# Fitting a minibinder to a bacterial tRNA-specific adenosine deaminase

The surface in question belongs to a bacterial tRNA-specific adenosine deaminase, an enzyme that converts adenosine to inosine in tRNA. It consists of a helix near the C-terminus, where charged side chains mix with greasy ones, and the loops beside it. A 64-residue minibinder covers this patch with two helices.

Target sequence: MVDSDTDRVFMTQALEEARIAYEEGNIPVGCVIVRDGEIIARAHNLRETTHDPTAHAEISALRIAGKALGSRGLDKVTVYVTLEPCPMCMSAIMLARAGRLVYGAADPKLGAVVSRWNFVNDPGLHHSIRVTSGTMEEECCEILERFFAERRDRGKQRDE

Starting binder: MSPRLRRIRRLAYEMAYMDAAEDDGEYDPNFDPDNIPKNKNLSPRFWRGYRIIDRAIRRLARRE

Here is the predicted structure of the unmutated complex.
């Protein structure tokens, strides 16, 4: 299916956040949170630079959005993220009661939407969230591929 | 399997390799995510990730 123009606009902004993470040496995952056509939060992976194993793009963006709206419930937001959320982030998105999730690249190892686990269709979870997968998937994969290829090449060049 | 899923699988193998290599402190300069030989002595941590990825990709392929 063809990505919607609106979804491509916001995923492009999430990719800009991923590029910032890339330049900082963090895994290039970016996230933006949108309400009523406006970006209310943007963040990227900060795990390596903050030494915080929970500093995923989605967690940081949710914290920013909660402050911006003055509410723990984010029921009218759409979350755009460049990589399928892991169990931690998918749980956080659902606890925030986000209305919609849009993600780019699938994650067969850690993806909690559908790839490794399926949190969306779990009968024990009552919150309904609309999911769009694969938005700008090629671009979301490309930045990750470039990041890991560069790290693999750096490993080849080490004397240690 | 579709070209899309092959690309996703390849990326996942590379990510699994880098995670395992960083944790184990052992880097194989000849690791190639496009050609993972079955008799290579890669770490048990990598092979666990490999099997998880393979299972998930097979499941995704059935849904395509």
């Amino acid at each position: 299916m063809v990505d919607s123009d609106t979804d491509r606009v916001f995923m492009t902004q999430a990719l800009e956040e991923a590029r910032i993470a890339y330049e900082e040496g963090n895994i290039p995952v970016g996230c933006v949170i949108v309400r009523d056509g406006e970006i209310i939060a943007r963040a990227h992976n900060l795990r390596e630079t903050t030494h915080d194993p929970t500093a995923h793009a989605e967690i940081s963006a949710l914290r920013i959005a909660g402050k911006a709206l003055g509410s723990r419930g984010l029921d009218k937001v759409t979350v755009y993220v460049t990589l399928e959320p892991c169990p931690m982030c998918m749980s956080a998105i659902m606890l925030a009661r986000a209305g919609r999730l849009v993600y780019g690249a699938a994650d067969p190892k850690l993806g909690a939407v559908v790839s490794r686990w399926n949190f969306v269709n779990d009968p024990g979870l009552h919150h309904s969230i609309r999911v769009t997968s694969g938005t700008m998937e090629e671009e979301c994969c490309e930045i990750l591929e470039r990041f890991f290829a560069e790290r693999r090449d750096r490993g080849k060049q080490r004397d240690e | 399997m579709s070209p899309r899923l092959r690309r996703i699988r390849r990326l996942a193998y590379e990510m699994a390799y880098m995670d395992a290599a960083e944790d184990d402190g052992e880097y194989d300069p000849n690791f190639d995510p496009d050609n993972i030989p079955k008799n290579k002595n890669l770490s048990p941590r990598f092979w666990r990730g490999y099997r998880i990825i393979d299972r998930a990709i097979r499941r995704l392929a059935r849904r395509e």

Each round makes one or more substitutions in the incumbent, the best design so far. All structures and binding effects here are computed rather than measured, so they may be mistaken.

## Round 1: I8V/F31Q

Problem: Does I8V/F31Q sacrifice binding strength?

Solution: Yes, predicted strength falls sharply. In the starting design, Ile8 in the binder's first helix rests against the target's Ala106 and Pro108, while Phe31 in the binder's loop only grazes the target's Arg152. The variant has no reliable bound structure. Valine may leave a gap, or glutamine may unsettle the binder's loop, but the pair cannot be separated.

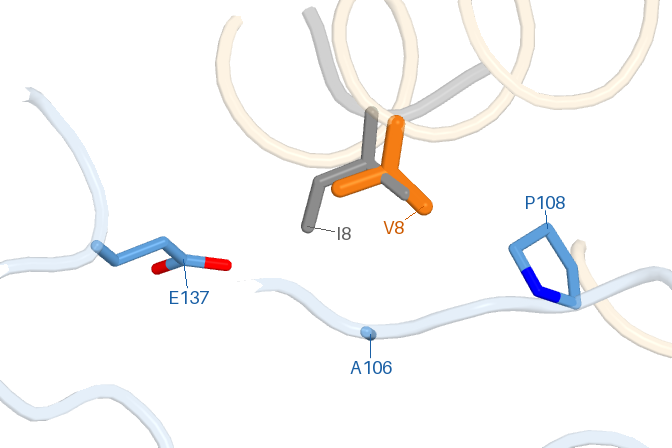
I8V beside Ala106, Pro108 and Glu137, with the old side chain gray, the new one orange and target residues blue. Dashes in these pictures mark polar contacts in a single prediction; a bond that most other predictions lack is treated as absent in the text.

## Round 2: R4K/E22L

Problem: Does R4K/E22L disrupt the binder's association with the target?

Solution: Yes, modelled association weakens. Lys4 keeps the salt bridge that Arg4 makes to the target's Glu137 but loses the accompanying packing. At the other end of the first helix, Leu22 gives up Glu22's salt bridge to the target's Arg151 and finds no lasting partner. Either loss could be responsible.

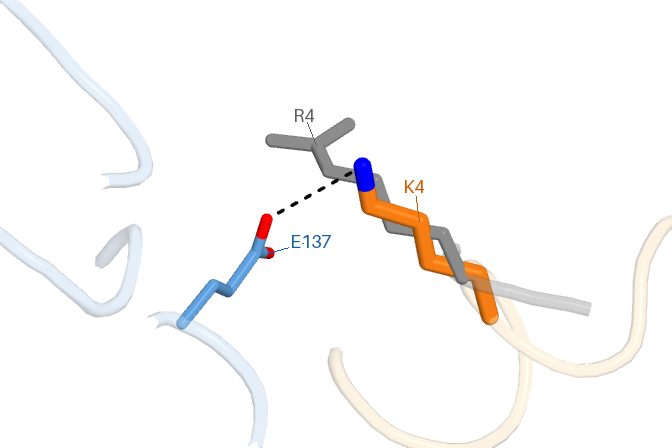
R4K next to the target's Glu137.

## Round 3: L11I/L60V

Problem: Imagine a binder that differs from the incumbent only by L11I/L60V. How would its affinity compare?

Solution: Predicted affinity is roughly unchanged, and the incumbent stays. Ile11 sits against the target's Cys141, Leu144 and Glu145 just as leucine does, so the patch seems to accept either hydrophobic shape. In the second helix, Val60 loses Leu60's contact with the target's Ser115, apparently at little cost.

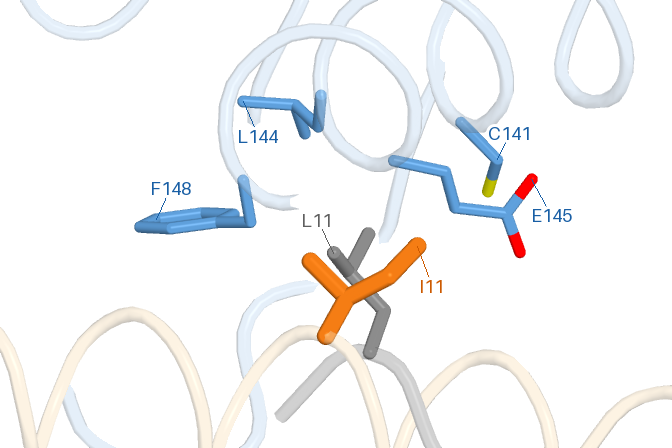
L11I among the target's Cys141, Leu144, Glu145 and Phe148.

## Round 4: R7Q

Problem: Does R7Q cost binding strength?

Solution: Yes, the computed binding is weaker. The binder's Arg7 forms a salt bridge with the target's Glu145 and a hydrogen bond to the backbone of Glu138. Gln7 lies against Cys141 and hydrogen-bonds to Glu145, but it has no charge and misses that backbone. This acidic stretch probably prefers a long, positive side chain.

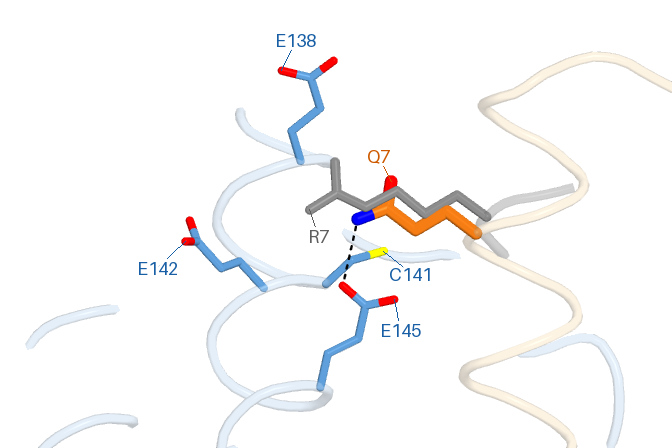
R7Q near the target's Glu138, Cys141, Glu142 and Glu145.

## Round 5: E14Q/M15E

Problem: Does E14Q/M15E disrupt association with the target?

Solution: Yes, association is predicted to suffer. Both first-helix positions still touch the target's Phe148. However, Gln14 loses Glu14's salt bridge to the target's Arg152, and Glu15 replaces greasy methionine with a negative charge near the target's Asp107. The lost attraction and the new repulsion may both contribute.

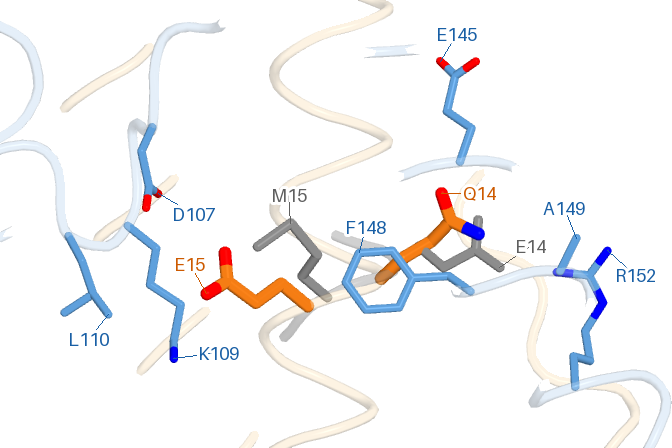
E14Q/M15E with target residues including Asp107, Phe148 and Arg152.

## Round 6: A12L

Problem: Suppose A12L is the only change to the incumbent. How would affinity compare?

Solution: Expected affinity is far lower. Ala12, in the binder's first helix, sits directly against the target's Pro108, and with leucine there the complex cannot be placed with confidence. The likely reason is crowding: a methyl group fits against the proline ring, while a larger side chain would push the helix away.

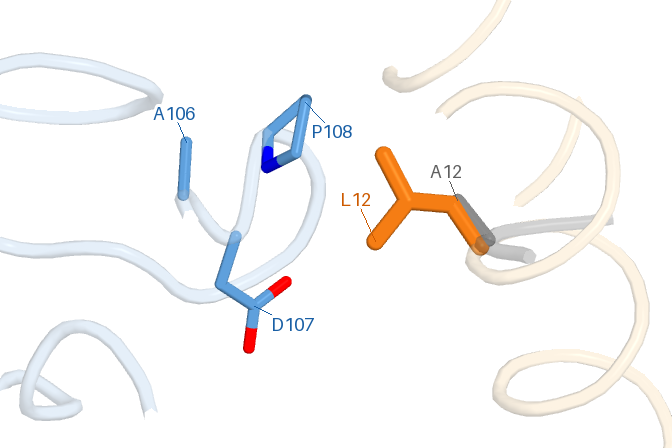
A12L facing the target's Ala106, Asp107 and Pro108.

## Round 7: E22D/P29E

Problem: Does E22D/P29E sacrifice binding strength?

Solution: No, predicted strength is preserved, though without a gain to displace the incumbent. Asp22 is shorter than glutamate but still forms the salt bridge to the target's Arg151. Position 29, in the binder's loop, merely brushes the target's Lys156 as either proline or glutamate. Alongside round 2, this suggests that charge matters more than length at position 22.

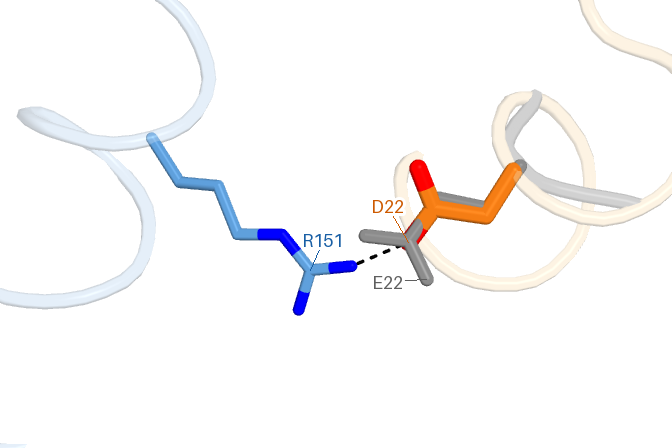
E22D beside the target's Arg151.

## Round 8: M15W/I57V

Problem: Does M15W/I57V disrupt the association?

Solution: No, modelled association is essentially unaffected, and the incumbent stands. Trp15 keeps methionine's contact with the target's Phe148 and extends to its Ile27, Leu83 and Leu144. In the second helix, Val57 meets the target's Pro108 as isoleucine does. There seems to be room for a large ring at position 15, but the contacts do not explain why it brings no net gain.

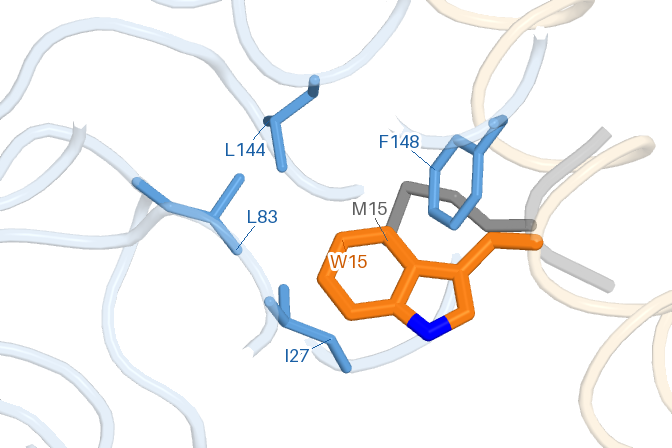
W15 from M15W among the target's Ile27, Leu83, Leu144 and Phe148.

## Round 9: M18Y

Problem: Picture the incumbent with only M18Y changed. How would its affinity compare?

Solution: Predicted affinity is higher, and this variant becomes the incumbent. Met18, late in the first helix, lies against the target's Phe148 and Arg151. Tyr18 keeps both, reaches the target's Ile27 and Phe147, and hydrogen-bonds to its Glu48. Tyrosine plausibly suits the site because its ring fills a hydrophobic recess while its hydroxyl finds a polar partner. The binder's Tyr17 and Phe31 also settle against the target's Arg152.

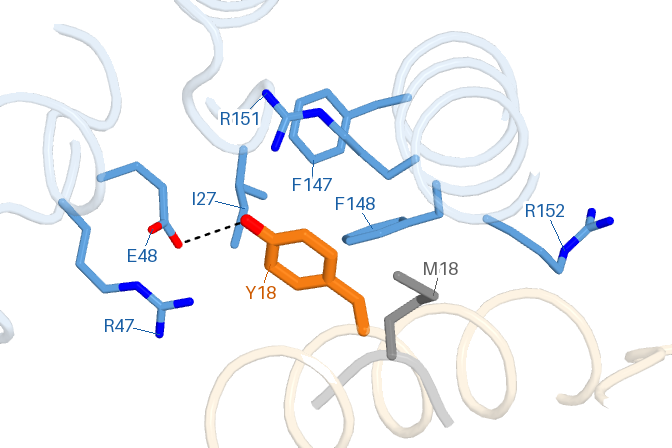
M18Y surrounded by target residues including Ile27, Glu48, Phe147, Phe148 and Arg151.

## Round 10: L11G/I53L

Problem: Does L11G/I53L give up binding strength?

Solution: Yes, predicted strength drops steeply, and no dependable binding arrangement emerges. Glycine removes the side chain that covers the target's Cys141, Leu144 and Glu145, and it also tends to destabilize helices. That seems a likelier cause than the mild change to the binder's Ile53, which normally leans on the target's Lys109, but neither is tested alone.

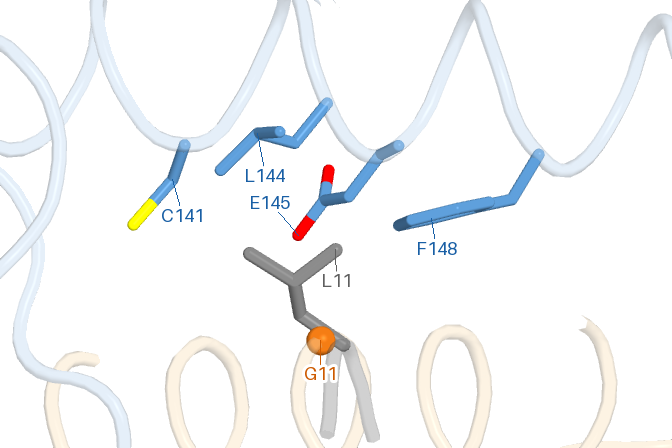
L11G opposite the target's Cys141, Leu144, Glu145 and Phe148.

## Round 11: R7Q

Problem: With Tyr18 now in place, does R7Q disrupt association?

Solution: Yes, computed association is again weaker. Gln7 hydrogen-bonds to the target's Glu145 but forfeits arginine's salt bridge and its bond to the Glu138 backbone. The binder's Arg10 now pairs with Glu145, yet this apparently fails to compensate. The same result in two backgrounds strengthens the case for Arg7.

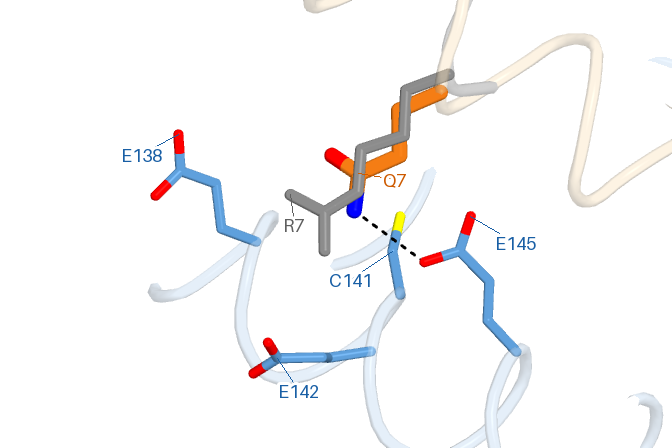
R7Q alongside the target's Glu138, Cys141, Glu142 and Glu145.

## Round 12: L11R/I52G

Problem: Imagine the incumbent altered only by L11R/I52G. How would affinity compare?

Solution: Predicted affinity is much lower. Arg11 still touches the target's Leu144 and Glu145 and hydrogen-bonds to the Ala106 backbone, but it leaves Cys141 and brings charge into a greasy patch. In the second helix, Gly52 loses Ile52's packing against the target's Lys109 and Arg116. Both changes could hurt, and the new hydrogen bond does not rescue the pair.

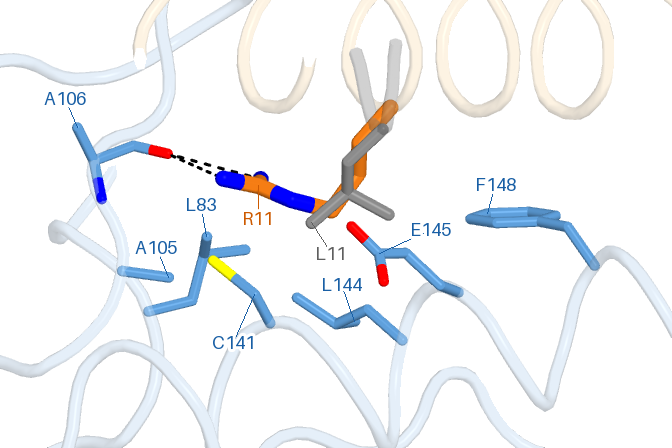
L11R with target residues including Ala106, Cys141, Leu144 and Glu145.

## Round 13: E14D/A56V

Problem: Does E14D/A56V sacrifice binding strength?

Solution: No, strength is expected to stay about level, so the incumbent remains. Asp14 retains both the contact with the target's Phe148 and the salt bridge to Arg152. In the second helix, Val56 extends alanine's contact with the target's Pro108 to Ser115 and Arg116. Meanwhile, the binder's Tyr17 and Phe31 slip off Arg152, so gains and losses may cancel.

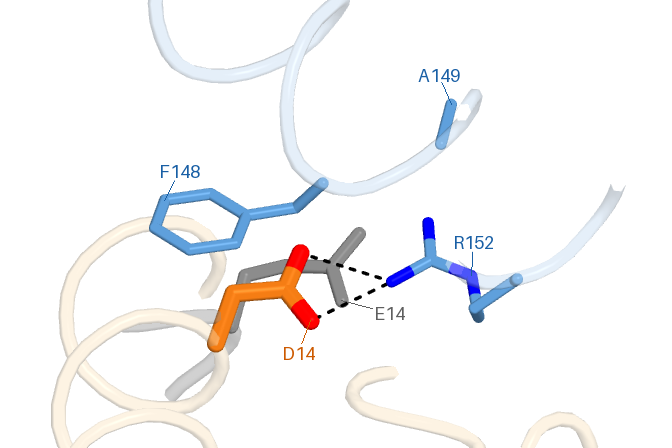
E14D near the target's Phe148, Ala149 and Arg152.

## Round 14: D19E/A56S

Problem: Does D19E/A56S disrupt association with the target?

Solution: No, predicted association improves, and the new incumbent carries both substitutions along with Tyr18. The binder's Asp19, paired with the target's Lys109 at the start, by now pairs with Arg47, and Glu19 keeps that salt bridge. Ser56 stays against the target's Pro108 and adds hydrogen bonds to the backbone of Pro108 and Ser115. A small hydroxyl looks well matched to this exposed loop backbone, though Glu19 may share the credit.

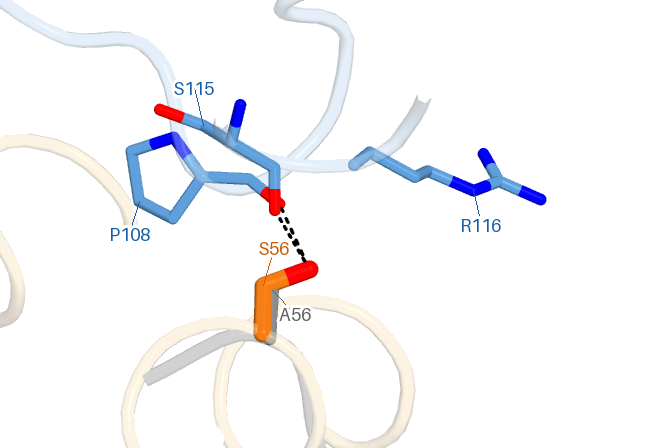
A56S beside the target's Pro108, Ser115 and Arg116.

## Round 15: G49S/L60M

Problem: Take a binder that differs from the incumbent only by G49S/L60M. How would its affinity compare?

Solution: Modelled affinity is comparable, and neither second-helix substitution is kept. Where glycine hardly reaches the target's Lys109, Ser49 touches and hydrogen-bonds to it. Met60 only skims the target's Ala106 and Ser115, loosening leucine's contact with the latter. These effects may offset each other, or both may be minor, as round 3 suggests for position 60.

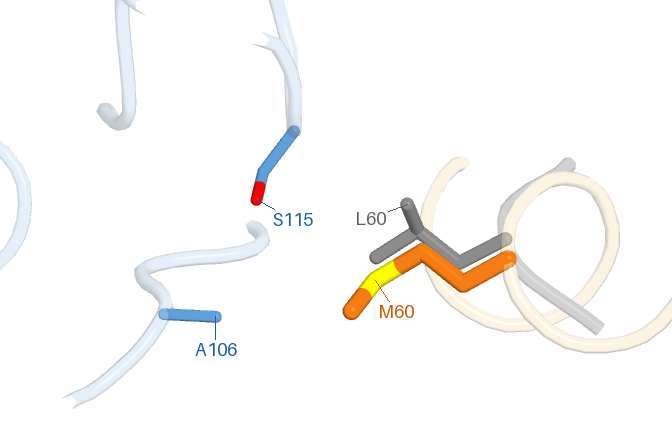
L60M near the target's Ala106 and Ser115.

## Round 16: L11D/R59Y

Problem: Does L11D/R59Y sacrifice binding strength?

Solution: Yes, the predicted loss is large, with no trustworthy bound structure. Asp11 would put a short acid where leucine covers the target's Cys141, Leu144 and Phe148, next to the like-charged Glu145. In the second helix, Tyr59 removes the arginine that hydrogen-bonds to the backbone of the target's Ser115 and Arg116. Either change could be costly.

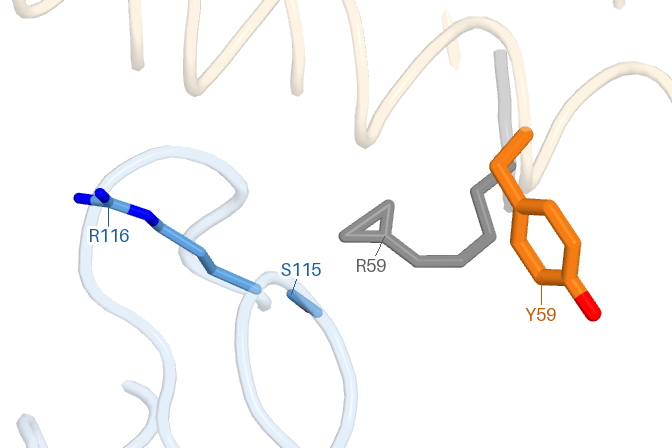
R59Y, laid onto the earlier design's pose, beside the target's Ser115 and Arg116.

## What this target wants

The best design is the round 14 variant, carrying M18Y/D19E/A56S. It is predicted to bind far better than the start, with a confidently modelled interface.

Final binder: MSPRLRRIRRLAYEMAYYEAAEDDGEYDPNFDPDNIPKNKNLSPRFWRGYRIIDRSIRRLARRE

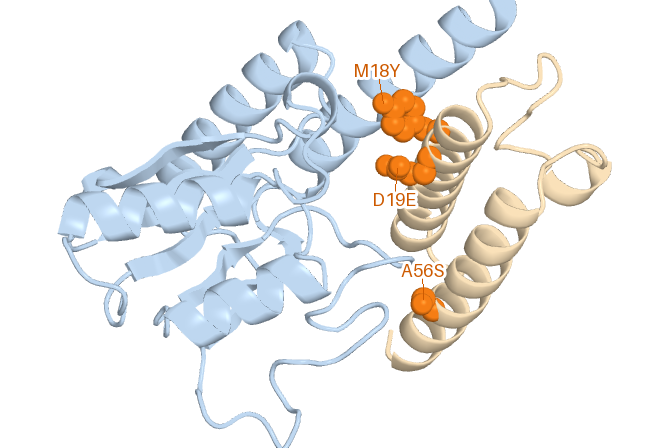
The final complex, with the target pale blue, the binder pale orange and side chains that differ from the start as orange spheres.

The predictions favor a hydrophobic stripe on the binder's first helix: Ile8 and a small Ala12 against the target's Pro108, leucine or isoleucine at 11, and methionine or tryptophan at 15. Tyr18 is the one gain isolated to a single substitution, combining ring packing with a hydrogen bond to the target's Glu48.

Around that stripe, they favor complementary charges. Arginines at binder positions 4 and 7 meet the target's Glu137 and Glu145, with the firmer evidence for Arg7. Acids at 14, 19 and 22 meet the target's Arg152, Arg47 and Arg151. On the second helix, the favored design packs isoleucines 52, 53 and 57 against the target's loops and bonds to their backbone through Ser56 and Arg59, while position 60 appears forgiving.

The predictions argue against bulk at binder position 12 and against glutamine at 7. On the evidence of paired substitutions, they also discourage glycine or charge at 11, an acid at 15, and neutralizing 14 or 22.